# Reading a minibinder's interface with a TetR family regulator

How does a small protein hold a surface that is part oily and part charged? This site, on a TetR family transcriptional regulator from Actinomycetes, sets a tryptophan, a proline and a leucine among arginines, a lysine and several serines. A binder has to cover the nonpolar groups without leaving the polar ones short of partners.

Target: MEDATHTDAQRPRPRTGRPPLSEQSKAATRLRIAHEAVRLFTAQGVAKTSSAEIARAADISPRTLWRYFSAKEECVSPLLSAGVEALVTALRDRTPGQVFSEALRSLSVERSGNSWAIVQLVRLTRTEPGVRSVWVRTHLDAEPLIAEVIALRIGASPEDLRPRVQAAVLNVALRAAVEDFAWHPRDDGRSLDDTVREALAIAAEGLSD

Starting 74-residue binder: MSEYDGLSEDEAIDAELADDFDNDELRRILRRKFDEFKAAGGGSIDDFYAALFESGFPQAYRNAPSPEDFLASL

Backbone model:
Amino acid sequence: MEDATHTDAQRPRPRTGRPPLSEQSKAATRLRIAHEAVRLFTAQGVAKTSSAEIARAADISPRTLWRYFSAKEECVSPLLSAGVEALVTALRDRTPGQVFSEALRSLSVERSGNSWAIVQLVRLTRTEPGVRSVWVRTHLDAEPLIAEVIALRIGASPEDLRPRVQAAVLNVALRAAVEDFAWHPRDDGRSLDDTVREALAIAAEGLSD
Amino acid sequence: MSEYDGLSEDEAIDAELADDFDNDELRRILRRKFDEFKAAGGGSIDDFYAALFESGFPQAYRNAPSPEDFLASL
């Protein structure tokens, strides 16, 4: 008699050779929840938005929401996680012969396709402390991932001081750019990517004077 | 469709709690609380989970070192 219930029953195996449908479906569902949470919070604020409203808007049960998240503000985190994943992927992708400084200059945060929702989320951080907490924590959690990619590109250990400092500088520059774009809108047609390039150029100047 | 389709309401509730909580005493406490919730004019098991969410239950449960420590904090 099989005693594999704990092992075999945790995830369905793919039947067509593609990634497990349940894992792709979970990621899509989490992202849909995040979009709906940002929309509702923008329209009515966090305090006036119930978890039941978020669940209903995302076409899920409250039990599913409970399984994914510990608080309603946490429902926005999949948008930020998707942004971090896109950044890490972009930095990891390597054009033959491309040096790291060239990769940074060609970086596009808008390519992820979620930039509008992320800008709206960042606007909420001015007035919603719980959303700001998620925003700040995501940046702290992202730094080791960025250091890992930088270390790979420069041939170092991710625990070396150099990739750790470079990751922190990149992370702060990106955060400042997105915050500036979201909090101080311009009417001159500058894109989010333009703002990121400016922040990275400023960071590259260092602290000299 | 819920994976609990085809079960009575009581059976589906017990199955949902068994899936989410791996502690017999906690399941019994939550079952009792749900029955009280429903008797007081509350709705379905989904409404109960929504109420638990709004009370801060998921954060408290997940922050506890174990289900036993969580129970002790109740």
């Amino acid at each position: 008699m099989e005693d594999a219930t704990h092992t075999d029953a945790q995830r369905p195996r793919p039947r067509t050779g593609r990634p497990p449908l349940s894992e792709q479906s979970k990621a899509a569902t989490r992202l849909r929840i995040a979009h709906e949470a940002v929309r509702l919070f923008t329209a009515q604020g966090v305090a006036k938005t119930s978890s039941a409203e978020i669940a209903r808007a995302a076409d899920i049960s409250p039990r599913t929401l409970w399984r994914y998240f510990s608080a309603k503000e946490e429902c926005v985190s999949p948008l930020l996680s998707a942004g971090v994943e896109a950044l890490v992927t972009a930095l990891r992708d390597r054009t033959p012969g491309q040096v790291f400084s060239e990769a940074l200059r060609s970086l596009s945060v808008e390519r992820s396709g979620n930039s509008w929702a992320i800008v709206q989320l960042v606007r909420l951080t001015r007035t919603e402390p719980g959303v700001r907490s998620v925003w700040v924590r995501t940046h702290l959690d992202a730094e080791p991932l960025i250091a890992e990619v930088i270390a790979l590109r420069i041939g170092a250990s991710p625990e070396d001081l150099r990739p750790r400092v470079q990751a922190a500088v990149l992370n702060v520059a990106l955060r400042a750019a997105v915050e500036d774009f979201a909090w101080h809108p311009r009417d001159d047609g500058r894109s989010l990517d333009d703002t990121v390039r400016e922040a990275l150029a400023i960071a590259a100047e260092g602290l000299s004077d | 469709m819920s994976e609990y389709d085809g079960l009575s309401e009581d059976e589906a509730i017990d199955a949902e709690l068994a899936d989410d909580f791996d502690n017999d005493e906690l399941r019994r406490i939550l079952r009792r609380k749900f029955d009280e919730f429903k008797a007081a004019g509350g709705g379905s098991i989904d409404d109960f989970y929504a109420a638990l969410f709004e009370s801060g239950f998921p954060q408290a449960y997940r922050n506890a070192p174990s289900p036993e420590d969580f129970l002790a904090s109740l």

All structures here are computed, so read every binding effect as a prediction rather than a measurement. Each variant is compared with its parent, the best design so far.

## 1. Y49M

Problem: Is Y49M bad news for binding?

Solution: Yes, the prediction is bad news. The parent's Y49, in helix 3, lies against target P62, R63 and W66, whereas the variant has no reliable pose. A flexible methionine probably cannot replace the ring's broad face.

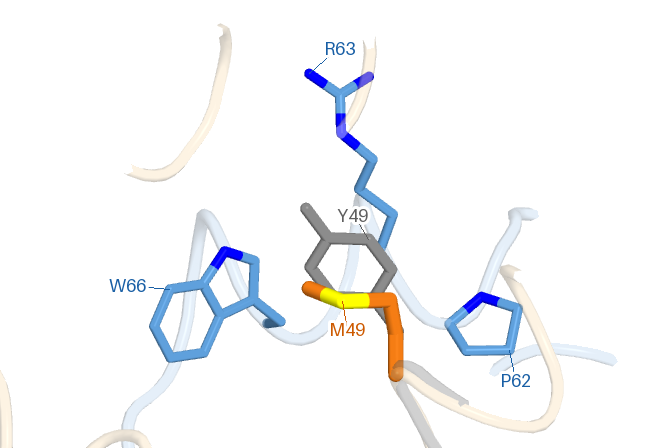
Y49M beside target P62, R63 and W66, with the old side chain gray, the new one orange and target residues blue. Dashes in these pictures mark polar contacts in a single prediction; only those that persist from model to model count as bonds in the text.

## 2. A50L

Problem: Briefly, what does A50L do to binding?

Solution: It has essentially no predicted effect. Binder A50, in helix 3, touches target P62, and leucine also reaches target S51 and A52. The extra bulk seems to fit without paying off, so alanine stays.

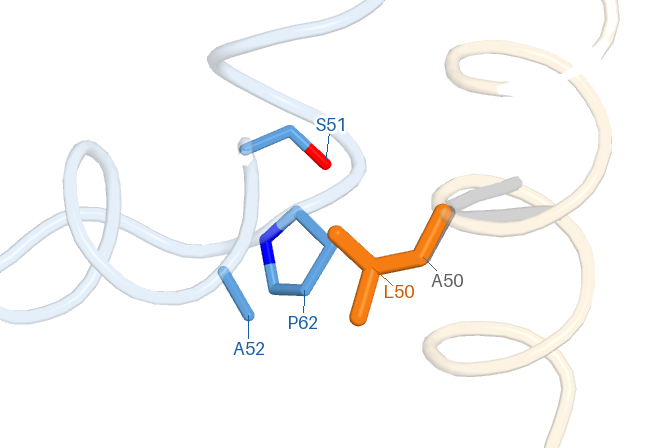
A50L with target S51, A52 and P62.

## 3. P58N

Problem: Would the P58N variant bind more weakly than the parent, or more strongly?

Solution: More strongly, the model suggests. Binder P58, in helix 4, rests against target W66 and S70. Asparagine keeps both contacts and hydrogen-bonds to the backbone of target W66 and F69, which proline cannot do and which may explain the gain. Binder R62 meanwhile switches a backbone hydrogen bond from target F69 to R67. This variant becomes the parent.

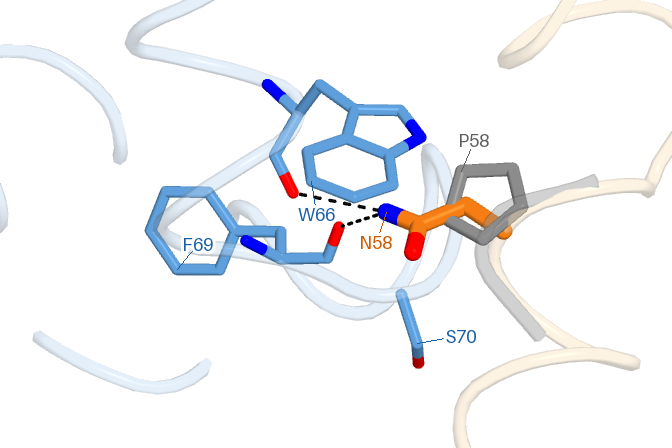
P58N with target W66, F69 and S70.

## 4. E54R

Problem: Suppose you are considering ordering E54R. Does it bind better or worse than the parent?

Solution: Much worse; predicted binding drops sharply. Binder E54, in helix 3, touches target S50 and hydrogen-bonds to both the side chain and backbone of target S51. With arginine, the model cannot settle on a complex. The likely problem is that a hydrogen-bond acceptor becomes a donor, with a positive charge near target K72.

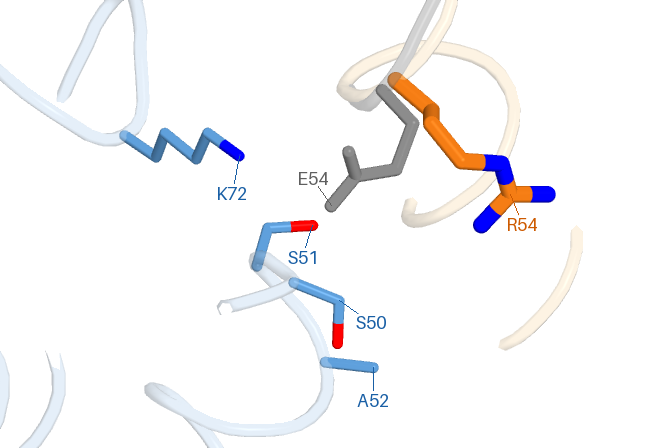
E54R with target S50, S51, A52 and K72.

## 5. R62L

Problem: Is R62L expected to enhance or reduce affinity?

Solution: It is expected to reduce it. Binder R62, in helix 4, hydrogen-bonds to the backbone of target W66 and R67 and touches target S70. Leucine's side chain cannot donate such bonds, a plausible reason why its placement becomes uncertain.

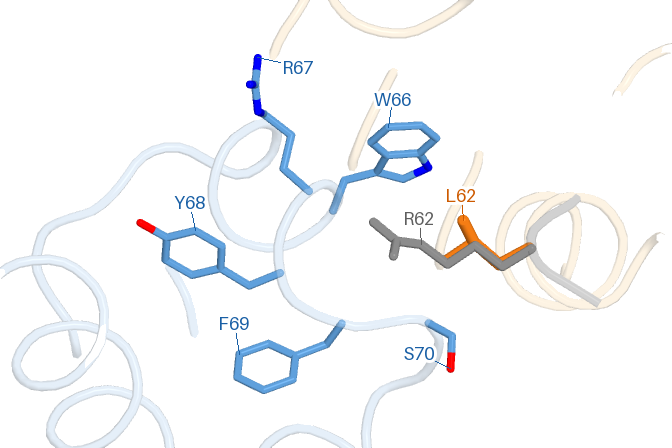
R62L near target W66, R67, F69 and S70.

## 6. F21H

Problem: Might the F21H variant bind more poorly?

Solution: Yes, poorer binding is expected. Binder F21 reaches from a loop to target W66, and the histidine variant yields no dependable pose. A smaller, more polar ring is presumably a worse partner for tryptophan.

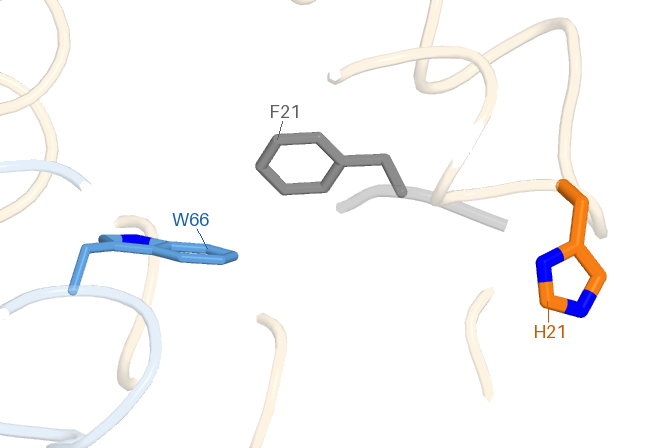
F21H beside target W66.

## 7. D20A

Problem: Does D20A spell bad news for binding?

Solution: Yes, according to the prediction. Binder D20, in helix 1, forms salt bridges with target R63 and R67 and touches target W66. Alanine leaves the complex poorly defined, probably because it offers those arginines no countercharge.

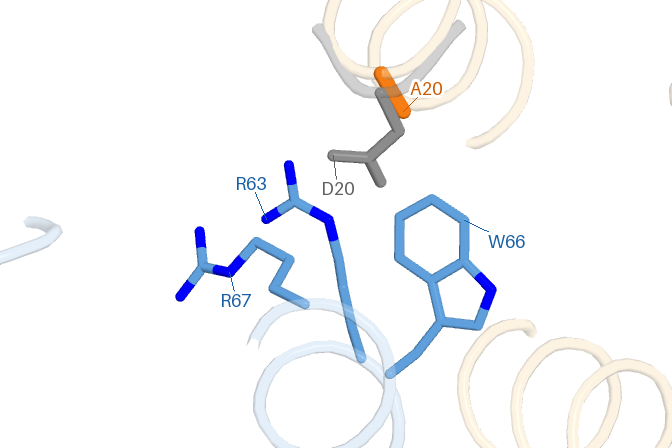
D20A with target R63, W66 and R67.

## 8. F53K

Problem: In short, how does F53K affect binding?

Solution: It severely impairs predicted binding. Binder F53, in helix 3, nestles among target S51, L65, W66, F69, A71 and K72. No trustworthy pose emerges with lysine, which would likely bury a charge in a largely nonpolar pocket, beside another lysine.

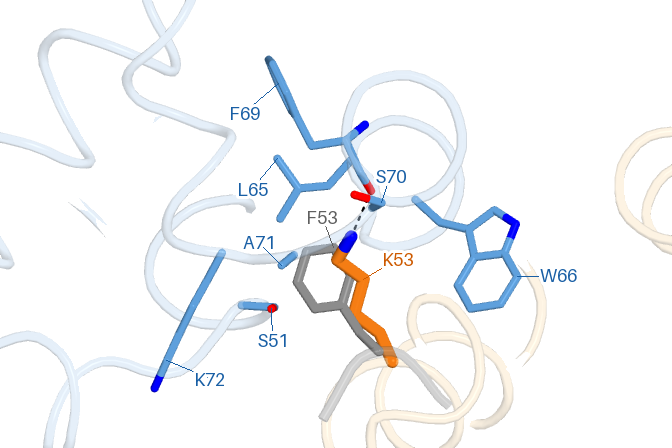
F53K amid target S51, L65, W66, F69, A71 and K72.

## 9. R62I

Problem: Would R62I bind more weakly or more strongly than the parent?

Solution: Far more weakly, the model suggests, and its pose is unresolved. Like leucine, isoleucine cannot reproduce the arginine's hydrogen bonds to the backbone of target W66 and R67. Its branching near the main chain may also suit helix 4 less well.

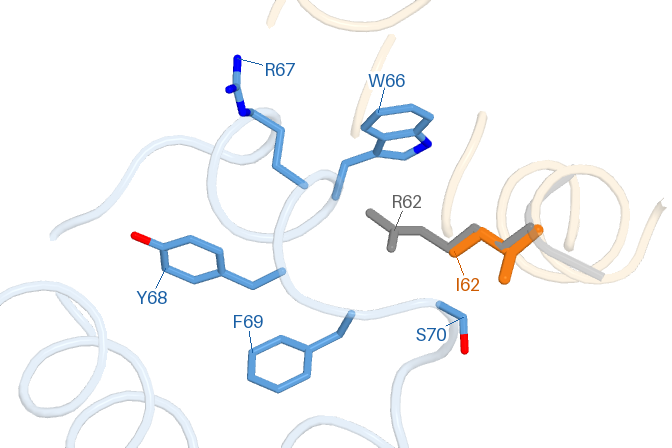
R62I near target W66, R67, F69 and S70.

## 10. D46F

Problem: If you ordered D46F, should you expect better or worse binding?

Solution: Worse; predicted binding drops. Binder D46, in helix 3, touches target P62. A ring might seem a good match for proline, yet the variant finds no convincing arrangement. The lost contact alone does not explain this, though bulk or lost charge could matter.

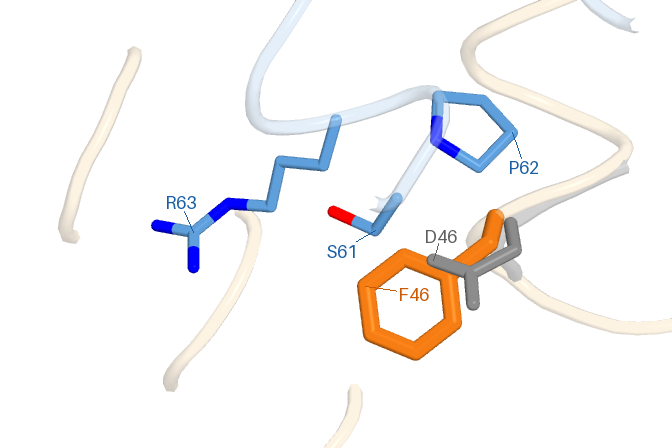
D46F near target S61, P62 and R63.

## 11. Y49L

Problem: Should Y49L be affinity-enhancing or affinity-reducing?

Solution: It is expected to be reducing. In this parent, the tyrosine leans on target R63 and W66, while leucine gives no clear pose. Together with the methionine result, this suggests that hydrophobicity alone is insufficient at binder position 49.

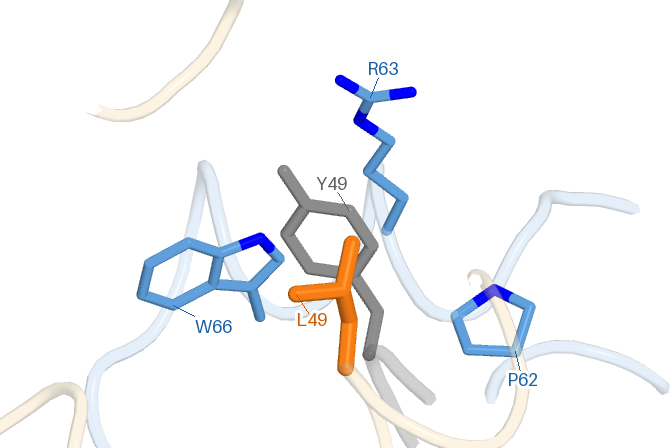
Y49L with target P62, R63 and W66.

## 12. E16M

Problem: Could E16M be expected to weaken binding?

Solution: No; it is predicted to bind far better. Binder E16, in helix 1, touches target R63 and makes a backbone hydrogen bond with it, but no salt bridge. Methionine keeps only the packing, and binder E3 gains a salt bridge to target R67. A nonpolar side chain may better suit the arginine's hydrocarbon stem. The mutation is carried forward.

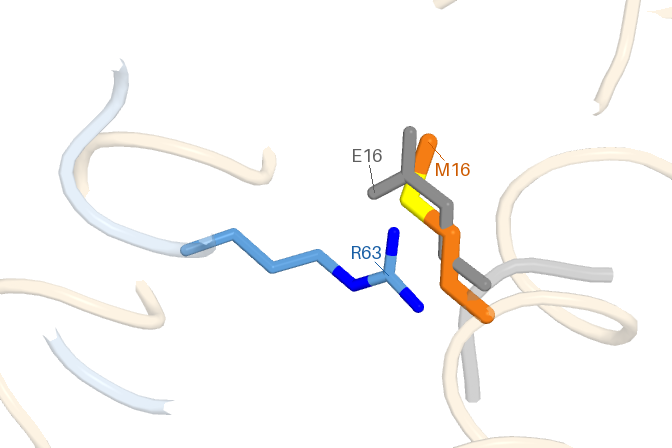
E16M beside target R63.

## 13. M16I

Problem: May I ask whether M16I is bad news for binding?

Solution: No, the prediction is neither good nor bad. Isoleucine sits against target R63 as methionine does. Binder M1 gains contact with target R63 and binder R62 with target R67, while the binder's E3 salt bridge disappears. Either nonpolar residue apparently serves, and the parent keeps methionine.

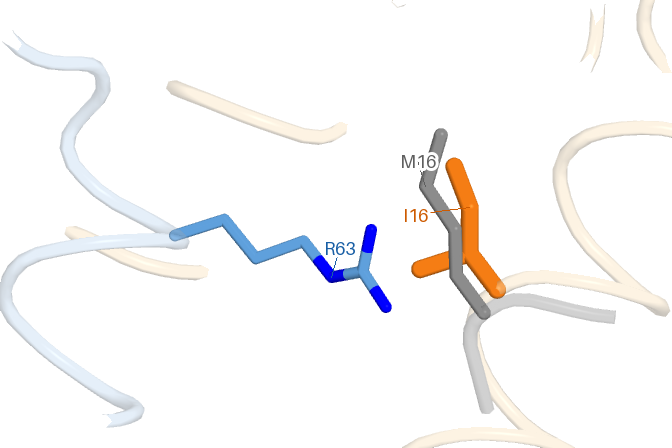
M16I beside target R63.

## 14. R62W

Problem: Briefly, what about R62W and binding?

Solution: It impairs predicted binding. Tryptophan contacts target R11, R67 and S70, and binder D20 gains packing with target R67, but the arginine's hydrogen bonds to the target backbone vanish. Added surface contact seems not to compensate for them.

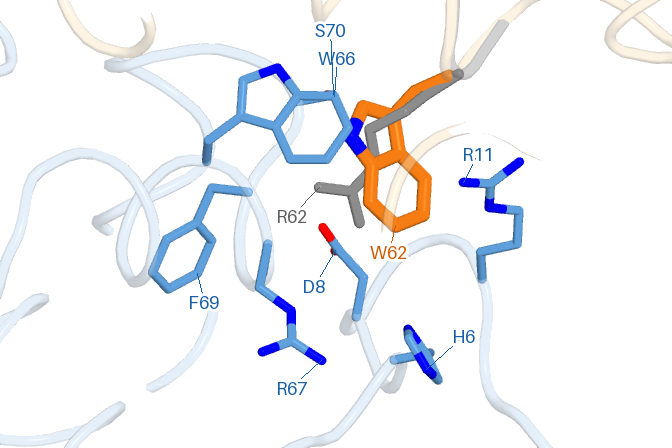
R62W with target R11, W66, R67 and S70.

## 15. D20Q

Problem: Is the D20Q variant a weaker or stronger binder than the parent?

Solution: Much weaker, by prediction. Glutamine can hydrogen-bond, but it is neutral and cannot form the aspartate's salt bridges to target R63 and R67. The model cannot place this variant reliably. As with alanine, missing charge is the likely cause.

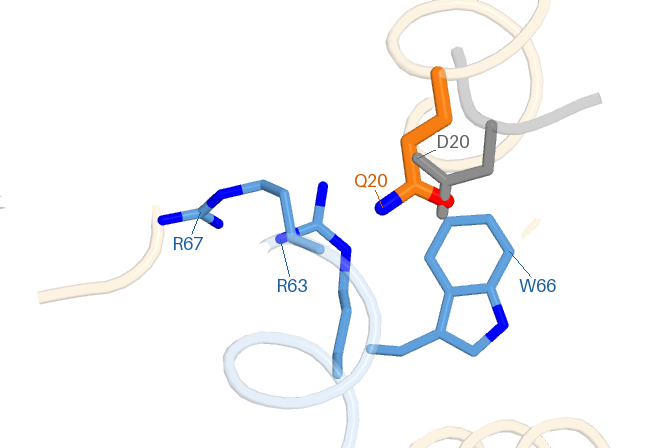
D20Q with target R63, W66 and R67.

## 16. G56D

Problem: Before ordering G56D, you want to know: does it bind better or worse?

Solution: Far better; predicted binding improves markedly. Neither residue at this helix 4 position touches the target consistently, but the pose shifts. Binder D20, F53 and E54 gain packing with target R67, S70 and S51, respectively. The binder loses E3's salt bridge, E54's contact with target S50 and N58's bond to the backbone of target W66.

These exchanges do not clearly explain the gain. Aspartate might steady the helix or complement the site's positive charge. This variant is the new parent.

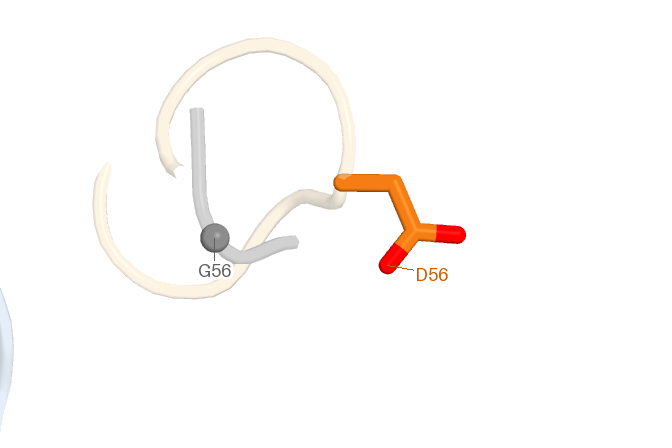
G56D, with no target residue close enough to be drawn.

## 17. E54L

Problem: Do we expect E54L to raise or lower affinity?

Solution: It is expected to lower it greatly. The parent's E54 hydrogen-bonds to target S51 and forms a salt bridge with target K72. Leucine's side chain can do neither, and its pose is indeterminate. Along with the arginine result, this points to a need for the carboxylate.

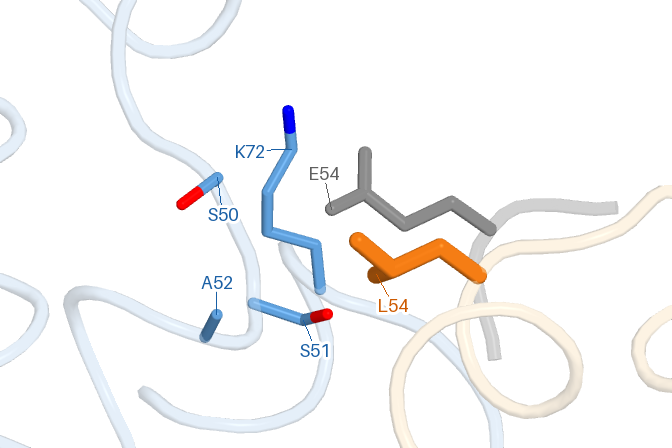
E54L with target S50, S51, A52 and K72.

## What this target wants

The best design carries E16M+G56D+P58N. It is predicted to bind far better than the starting design, with a confidently modeled interface.

Final binder: MSEYDGLSEDEAIDAMLADDFDNDELRRILRRKFDEFKAAGGGSIDDFYAALFESDFNQAYRNAPSPEDFLASL

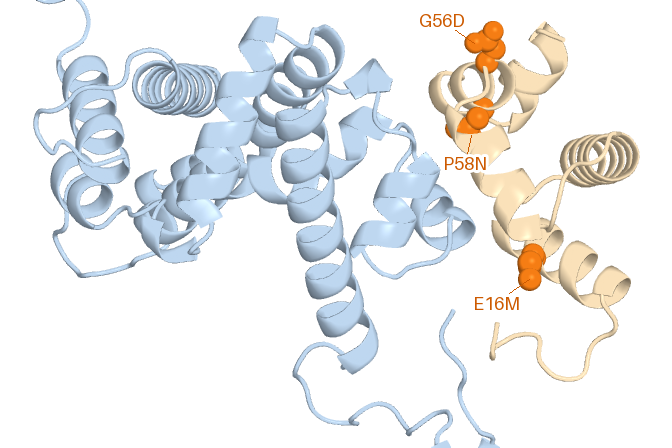
The final complex, with the target pale blue, the binder pale orange and the mutated side chains as orange spheres.

The predictions favor aromatic binder residues around target W66: F21, Y49 and, in the neighboring pocket, F53. They also favor carboxylates at binder D20, facing target R63 and R67, and at binder E54, facing target S51 and K72. On the binder's helix 4, N58 and R62 supply hydrogen bonds around target W66 and F69. Methionine or isoleucine suits binder position 16, and aspartate is favored at 56 without direct contact.

In the binder, the predictions argue against removing the charge at 20 or 54, replacing the aromatics with aliphatic or more polar residues, and putting hydrophobic side chains at 62. Extra bulk brings no predicted benefit at 50, and phenylalanine is disfavored at 46.